Designing an antibody Fv against an SCP2 domain-containing protein from Triparma

A methionine on one of the target's helices lies at the heart of this site, with side chains from both antibody chains gathered around it. The target is an SCP2 domain-containing protein from Triparma, and the binder is an antibody Fv. Every structure and binding effect described here is computed, not measured.

Target sequence: MSNVDAIFLKIKEALISSNGAKLTRKFPGSCKFIVDCKGSTKILRISLKAKPIVVETGGDAEEKSDLVVTCSDDTFVKLFDGSLKPQQAFVKKLIKIKGKMSLAMKLQAVVKGVRMYGTRAKL

Starting binder: VH: QVQLVQSGAEVKKPGSSVKVSCKASGGTLSDYFISWVRQAPGQGLEWMGGILPAFGILNYAQKFQGRVTITADESTSTAYMELSSLRSEDTAVYYCARKGTDDSDFEFWGQGTLVTVSS VL: DIQMTQSPSSLSASVGDRVTITCRASQSIYFLLNWYQQKPGKAPKLLIYAADSLESGVPSRFSGSGSGTDFTLTISSLQPEDFATYYCQQDADFPFTFGQGTKVEIK

A model of the two together, with the target as the first chain:
């Protein structure tokens, strides 16, 4: 399992967890992550305003999302391990963001919420 | 602790411009969305526009499009709002606000800047 | 633009009363609604974000509810320090519009 595949699984687990509603409220929309894995492409599609929520790997390249985030596998790993903030990645041109920019400004909260999933001391 | 300090009160003539500054002390602005909000005497809050420097986000309410310019200087941690072609109905207190990013980030507001437009 | 309509424009209540203020959006804003308190001569203070999330340091007598287009701020037991004007604001899409405000006066 690649690091990207592991992160996709972590995102899904966080979003469907009992605490997932907290993340849904922070990003009420749809997002597609397009990750370049050294010449191949891995896609994660998320819709948090749908009932039930959608978290699916792969899919139609032309399926619409409110937000599309494109980056390399190395950048994607750094976004979710906390060594790189989405705003810094954008300034450094390490990510490309298309779509509804009012949702784009909420990316850091979603990324932090996923990163913190599974590190809680209390259950 | 982050504190937003705005420039002092101004008295302006109709047709002129005003530029209000908002300096962050104890923190930064570049990674945060900065809103500008005004309040005419005895009236409610009115969102004018905002900037998120790190994402290159800049948006103005349509009412002010063409008259308002919002900028940020990252080297001084200062945001600016300039309103041109001033009218008497632009008399208001002008606030800047730094929006929080998650549960651990507070939202901060400047103290407000009174701009009076009179002949 | 998304129009935000508050009700009532003003109200008077006694200490200990339950106070309810409503806010209606002209289109769905999902859960992206904030509530602010403003006292005379002061900048607004964020009370509630994301419809029902209490900002740190805000007393638990304040609560928010709603989603979509209809939202409510509730003060469960009004205190003398709750004399203020209250505003809702949507941050679902630009411009991030405010309601017209509700002035709460203590009898």
């Amino acid at each position: 399992m690649s690091n990207v595949d592991a992160i996709f699984l972590k995102i899904k687990e966080a979003l469907i967890s009992s605490n997932g509603a907290k993340l849904t409220r922070k990003f009420p929309g749809s997002c597609k992550f397009i990750v370049d894995c050294k010449g191949s492409t891995k896609i994660l599609r998320i819709s948090l305003k749908a009932k039930p929520i959608v978290v699916e790997t792969g899919g139609d390249a032309e399926e619409k999302s409110d937000l599309v985030v494109t980056c390399s596998d190395d950048t994607f790993v750094k976004l979710f391990d906390g060594s790189l903030k989405p705003q810094q990645a954008f300034v450094k041109k390490l990510i490309k963001i298309k779509g509804k920019m009012s949702l784009a400004m909420k990316l850091q909260a979603v990324v932090k919420g996923v990163r913190m999933y599974g590190t809680r001391a209390k259950l | 602790q982050v504190q937003l300090v705005q420039s002092g009160a101004e008295v302006k003539k109709p047709g002129s411009s005003v530029k209000v500054s908002c300096k962050a002390s104890g923190g930064t602005l570049s990674d945060y969305f900065i809103s500008w909000v005004r309040q005419a005497p005895g009236q409610g809050l009115e969102w004018m526009g905002g900037i998120l420097p790190a994402f290159g986000i800049l948006n103005y309410a349509q009412k002010f499009q063409g008259r308002v310019t919002i900028t940020a200087d990252e080297s001084t941690s200062t945001a600016y709002m300039e309103l041109s072609s001033l009218r008497s109905e632009d008399t208001a207190v002008y606030y800047c606000a730094r929006k929080g990013t998650d549960d651990s980030d507070f939202e901060f507001w400047g103290q407000g800047t009174l701009v009076t437009v009179s002949s | 633009d998304i129009q935000m309509t508050q009700s009532p424009s003003s109200l008077s209540a006694s200490v200990g009363d339950r106070v309810t203020i409503t806010c209606r959006a002209s289109q769905s804003i999902y859960f992206l609604l904030n509530w602010y308190q403003q006292k005379p001569g002061k900048a607004p203070k964020l009370l509630i974000y994301a419809a029902d999330s209490l900002e740190s340091g805000v007393p638990s007598r304040f609560s928010g509810s709603g989603s979509g287009t209809d939202f409510t701020l509730t003060i469960s037991s009004l205190q003398p320090e709750d004399f203020a004007t209250y505003y809702c604001q949507q941050d679902a899409d630009f411009p991030f519009t405010f309601g017209q405000g509700t002035k709460v006066e203590i009898k």

Numbering runs sequentially along each chain. Binder residues carry the prefix VH or VL, and unprefixed residues belong to the target. The methionine is M105, and the site also includes a nonpolar patch around F90 and the basic residues R25, K26, K100, K106 and K112. Each candidate is compared with the baseline, the best design so far.

With VH D102V, predicted binding goes down sharply. The original aspartate, in CDR-H3, packs against A109 and K112 and forms a salt bridge with the lysine. Valine cannot pair with that charge, which may explain the loss, although the candidate yields no reliable pose to inspect.

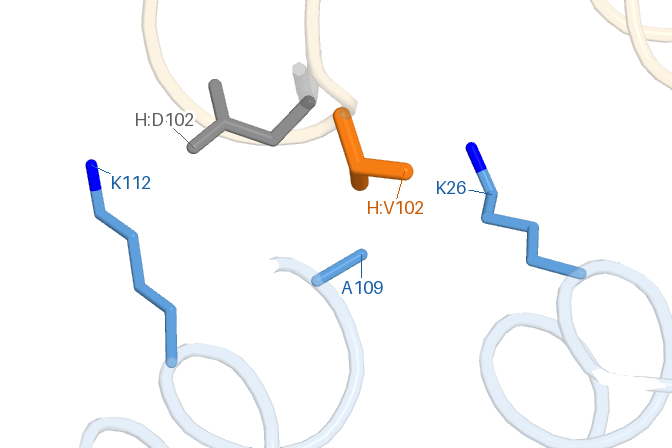
VH D102V near target K26, A109 and K112, with the old side chain gray, the new one orange and target residues blue. Only one of the repeated predictions is pictured each time, with dashes for its possible hydrogen bonds; the text counts only contacts that most of the models share.

Given VH D102L, the candidate is expected to fall short of the baseline in binding. Leucine is closer to aspartate in shape but is also uncharged. Its placement is uncertain, so the milder penalty goes unexplained, but both results suggest that a hydrocarbon is a poor substitute for the salt bridge.

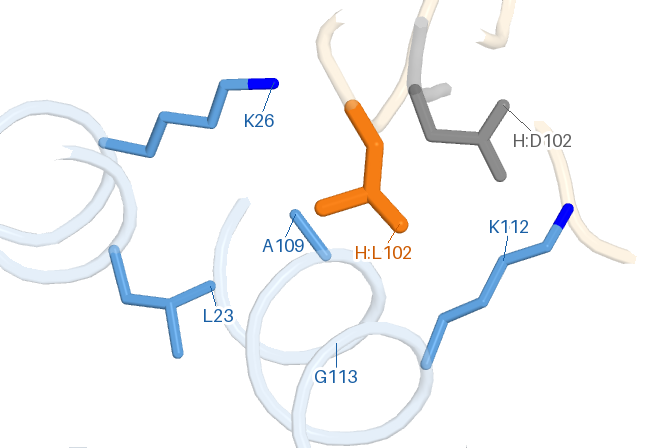
VH D102L with target L23, K26, A109, K112 and G113.

The binder bearing VH D103E is predicted to underperform the baseline by a wide margin. This neighboring aspartate pairs with K26. Glutamate keeps the charge but adds a methylene group, so the position may demand a particular reach. No dependable model of the complex is available to check this.

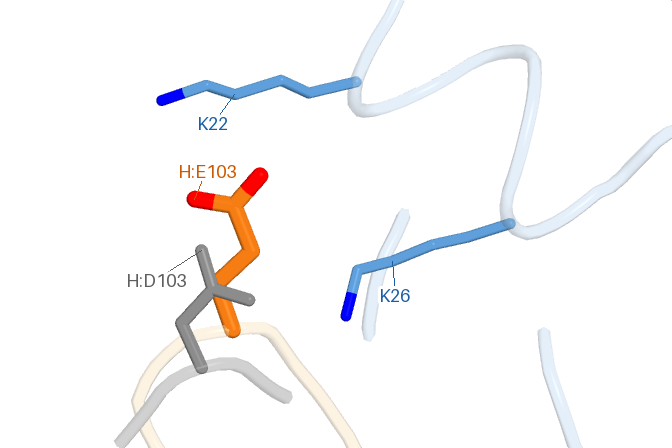
VH D103E with target K22 and K26.

The binder is next altered by VH F55L and VH T101F, and its predicted grip loosens. VH F55, in CDR-H2, lies against P86, Q87, F90, I97, A104 and M105, whereas VH T101 only grazes A109. Leucine may cover the patch less fully, or the new ring may crowd CDR-H3. With paired substitutions and an unresolved pose, neither can be singled out.

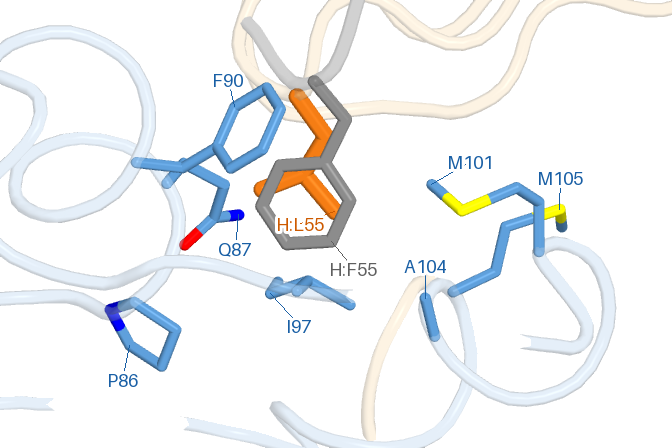
VH F55L with target P86, Q87, F90, I97, M101, A104 and M105.

If VL D52N and VL F96H are introduced, the computed verdict is severe impairment. In the baseline, VL D52 forms a salt bridge with R25, and VL F96 in CDR-L3 rests on M105. The pair removes a charge and puts a polar ring in place of a nonpolar one. Either could be costly, and the new contacts cannot be modelled reliably.

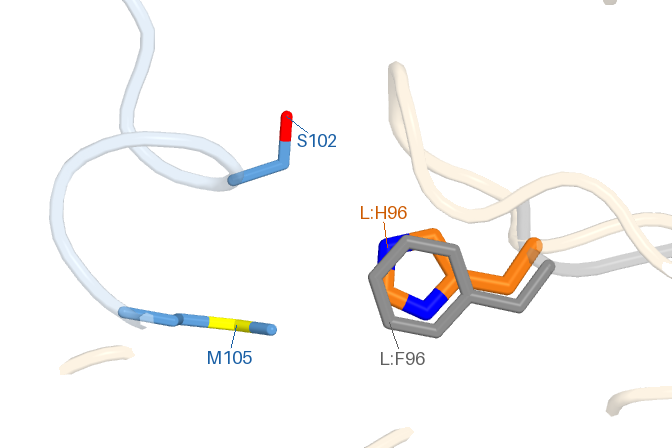
VL F96H with target S102 and M105.

Assuming the binder acquires VH F55E, the complex is expected to be far less stable. No trustworthy pose emerges, but chemistry offers a likely reason. A carboxylate on the largely nonpolar patch would give up both its water and the ring's broad packing.

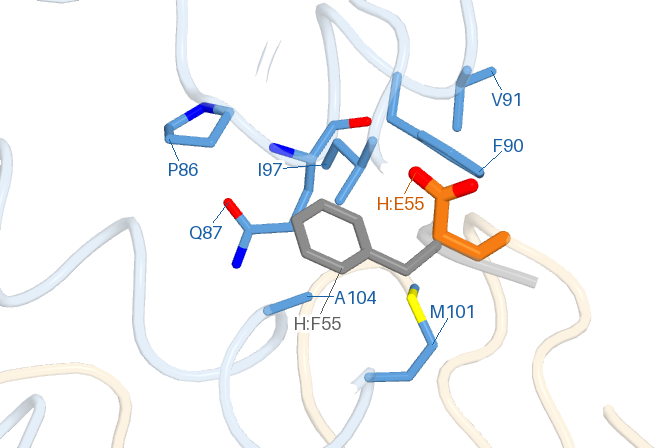
VH F55E laid onto the baseline pose, with target P86, Q87, F90, V91, I97, M101 and A104.

With VH D103Q and VL L32A, predicted binding drops steeply. Glutamine lacks the charge that pairs with K26, and alanine removes most of a CDR-L1 side chain that packs on P28 and K106. The pose is again uncertain and the effects cannot be separated. The starting design remains the baseline.

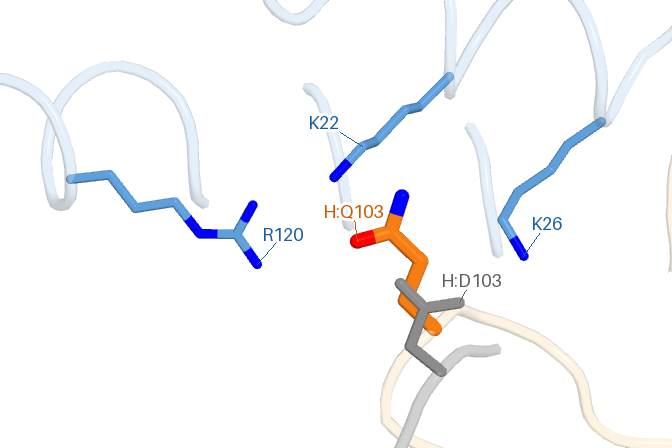
VH D103Q with target K22, K26 and R120.

Given VH T101L and VL F31Y, the candidate is expected to surpass the baseline in binding. Where threonine only brushed A109, leucine packs against Q108, and the adjacent VH D102 gains a hydrogen bond to that glutamine. The VL tyrosine lies against R25 just as phenylalanine did. The visible gains are in CDR-H3, but neither substitution is tested alone, so the credit belongs to the pair. Both are carried into the new baseline.

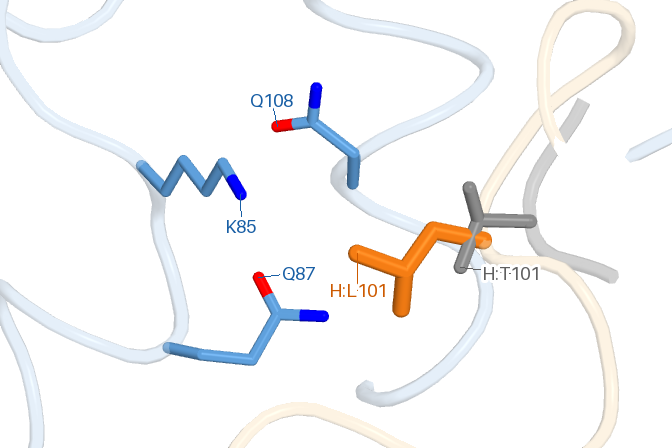
VH T101L with target K85, Q87 and Q108.

The binder bearing VH D31R and VL D52G is predicted to underperform this baseline. VH D31, in CDR-H1, hydrogen bonds to Q88, whereas arginine brings a positive charge close to K85. Glycine gives up the VL salt bridge to R25 and makes no lasting contact. Elsewhere, VH F55 loses I97 and M101, and VL Y30 loses its packing on R25. Both substitutions remove an acid facing a basic surface, a plausible shared cause.

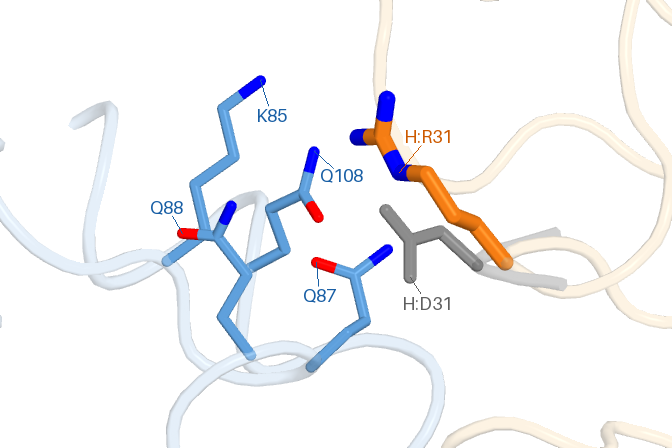
VH D31R with target K85, Q87, Q88 and Q108.

The binder is then altered by VH D102N, which loosens its modelled grip. Aspartate holds Q108 by a hydrogen bond and K112 by a salt bridge while packing on A109, but asparagine only skims these residues. VH F55 also slips off M101. Because the amide nearly matches the acid in size, this result, together with valine and leucine, points to the importance of the charge.

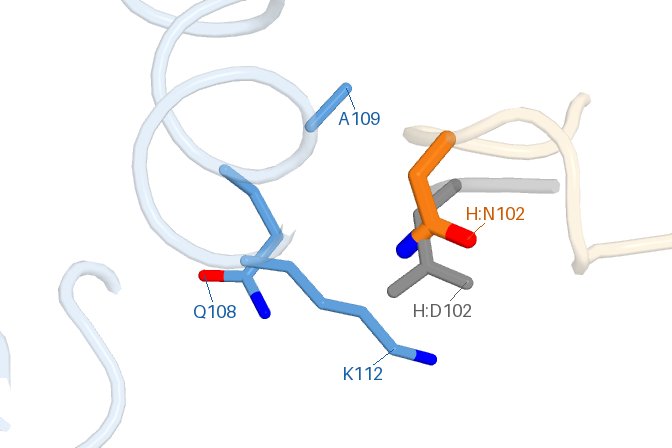
VH D102N with target Q108, A109 and K112.

If VL F96I is introduced, the predicted result is impaired binding. Phenylalanine packs on M105, while isoleucine keeps no consistent contact with the target. Hydrophobicity alone seems insufficient here, perhaps because the shorter, branched side chain cannot reach the methionine.

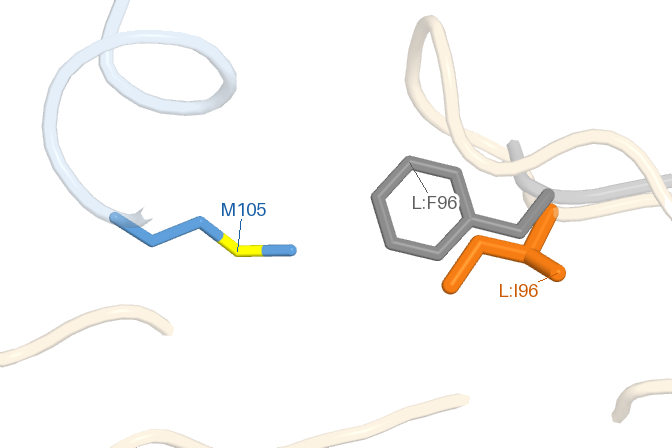
VL F96I with target M105.

Assuming the binder acquires VH F55H, the computed complex is much less stable. Histidine still packs on P86, Q87 and F90 and adds a hydrogen bond to Q108, but it abandons I97, M101, A104 and M105. VH L101 and VH D102 lose their holds on Q108. New contacts from VH D31 to Q87, VL A92 to S102 and VL F94 to M101 do not compensate. Extra hydrogen bonds appear to be a poor trade for covering this patch.

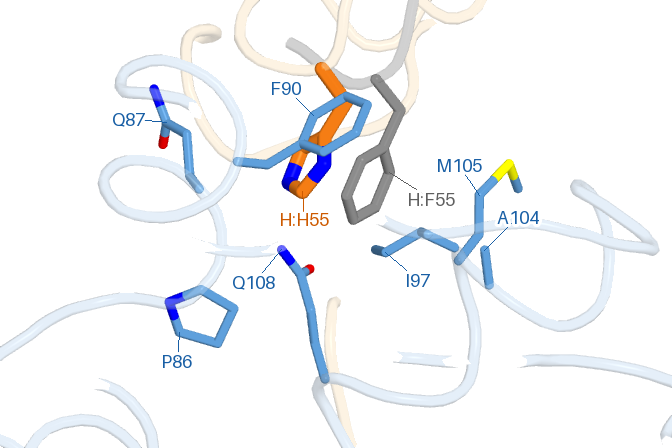
VH F55H with target P86, Q87, F90, I97, A104, M105 and Q108.

With VL L32Q, predicted binding goes up. Leucine merely packs on P28 and K106. Glutamine keeps the P28 contact and hydrogen bonds to both the backbone of R25 and K106. In addition, VL D91 gains a salt bridge with K106, VH L101 packs on M105 and VH D102 packs on Q108. An amide can donate and accept hydrogen bonds, which probably suits this polar spot better than a hydrocarbon. The candidate becomes the baseline.

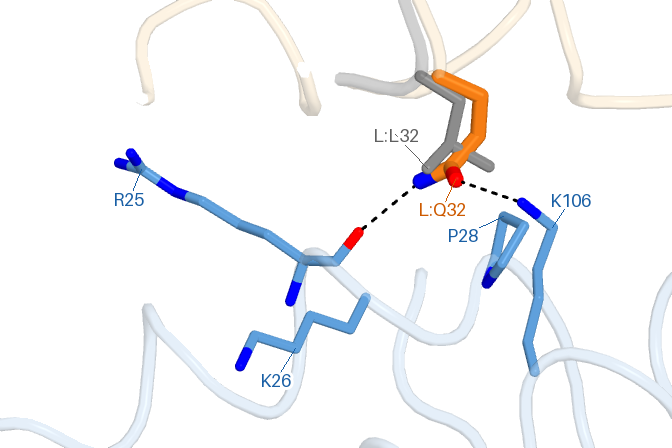
VL L32Q with target R25, K26, P28 and K106.

Given VH F33Y and VL F94H, the candidate is expected to bind less well than the baseline. Tyrosine preserves the VH packing on M105, but histidine only grazes S102, against which VL F94 packs. VH L101 also loses M105. Both rings become more polar near the nonpolar center, which may be unfavorable, though their separate effects are unknown.

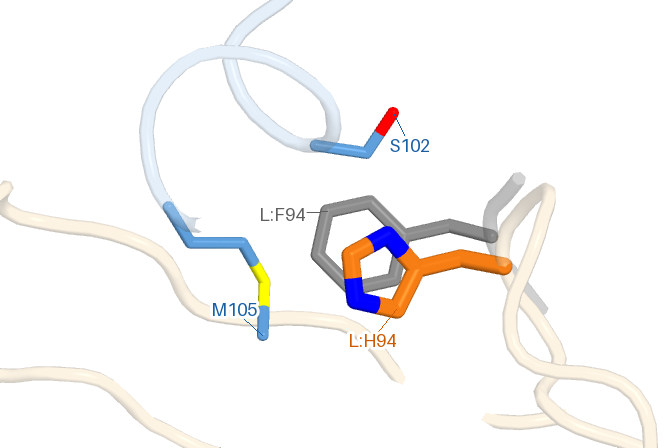
VL F94H with target S102 and M105.

The binder bearing VH L52F is predicted to outperform the baseline. In the baseline this CDR-H2 leucine hardly reaches M105, whereas phenylalanine packs on both M105 and Q87. VH K99 gains contact with the methionine as VH L101 loses it. The larger ring probably fills spare room, and aromatic faces pack well against methionine's polarizable sulfur. The substitution joins the baseline.

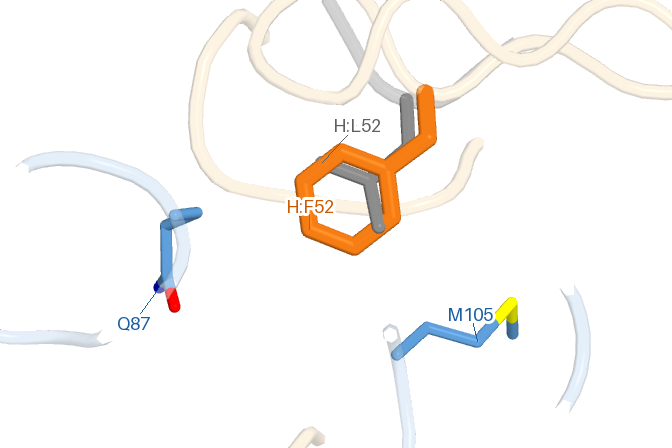
VH L52F with target Q87 and M105.

The binder is altered by VH F55V and VL Y31F, and its predicted grip loosens greatly. Valine makes only glancing contact with F90, I97 and M101, while the restored VL phenylalanine still packs on R25. VH D31 loses its bond to Q88, VH F52 its packing on Q87 and VH D102 its bond to Q108. Gains by VL A92 and VL F96 at S102, and by VL F94 at M105, do not make up the difference. The missing VH ring is the likelier cause, given the other results at that position, but the VL reversion may contribute.

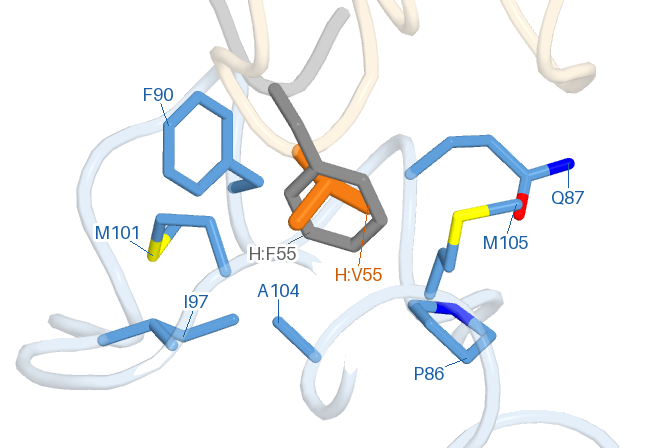
VH F55V with target P86, Q87, F90, I97, M101, A104 and M105.

The best design overall therefore carries VH L52F, VH T101L, VL F31Y and VL L32Q. It is predicted to bind far better than the starting design, and its interface is modelled with confidence.

Final binder: VH: QVQLVQSGAEVKKPGSSVKVSCKASGGTLSDYFISWVRQAPGQGLEWMGGIFPAFGILNYAQKFQGRVTITADESTSTAYMELSSLRSEDTAVYYCARKGLDDSDFEFWGQGTLVTVSS VL: DIQMTQSPSSLSASVGDRVTITCRASQSIYYQLNWYQQKPGKAPKLLIYAADSLESGVPSRFSGSGSGTDFTLTISSLQPEDFATYYCQQDADFPFTFGQGTKVEIK

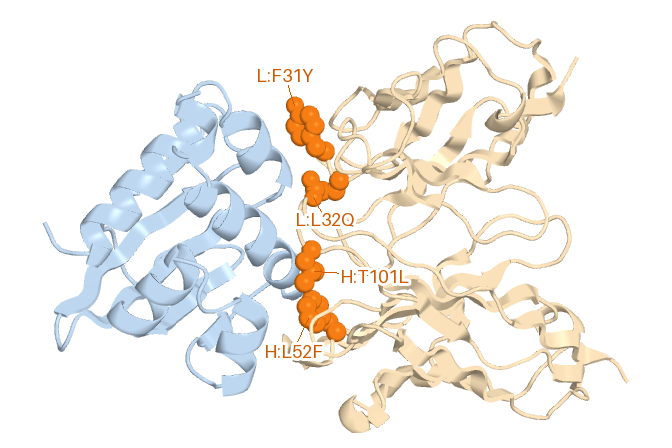
The whole final complex, with the target pale blue, the binder pale orange and the side chains that differ from the start as orange spheres.

Against this target, the predictions favor an aromatic center bordered by acids and hydrogen bonding groups. Phenylalanine at VH 55 covers the patch around F90, and phenylalanines at VH 52 and VL 96 close around M105, alongside VH F33. At the border, aspartates at VH 102 and VH 103 pair with K112 and K26, and glutamine at VL 32 links the R25 backbone to K106. Leucine at VH 101 and tyrosine at VL 31 are favored as a pair. Aspartates at VH 31 and VL 52 and phenylalanine at VL 94 also seem worth keeping, though the evidence comes only from paired substitutions. The predictions discourage shrinking the central rings or making them polar, neutralizing VH D102, lengthening VH D103, and bringing positive charge toward this already basic surface.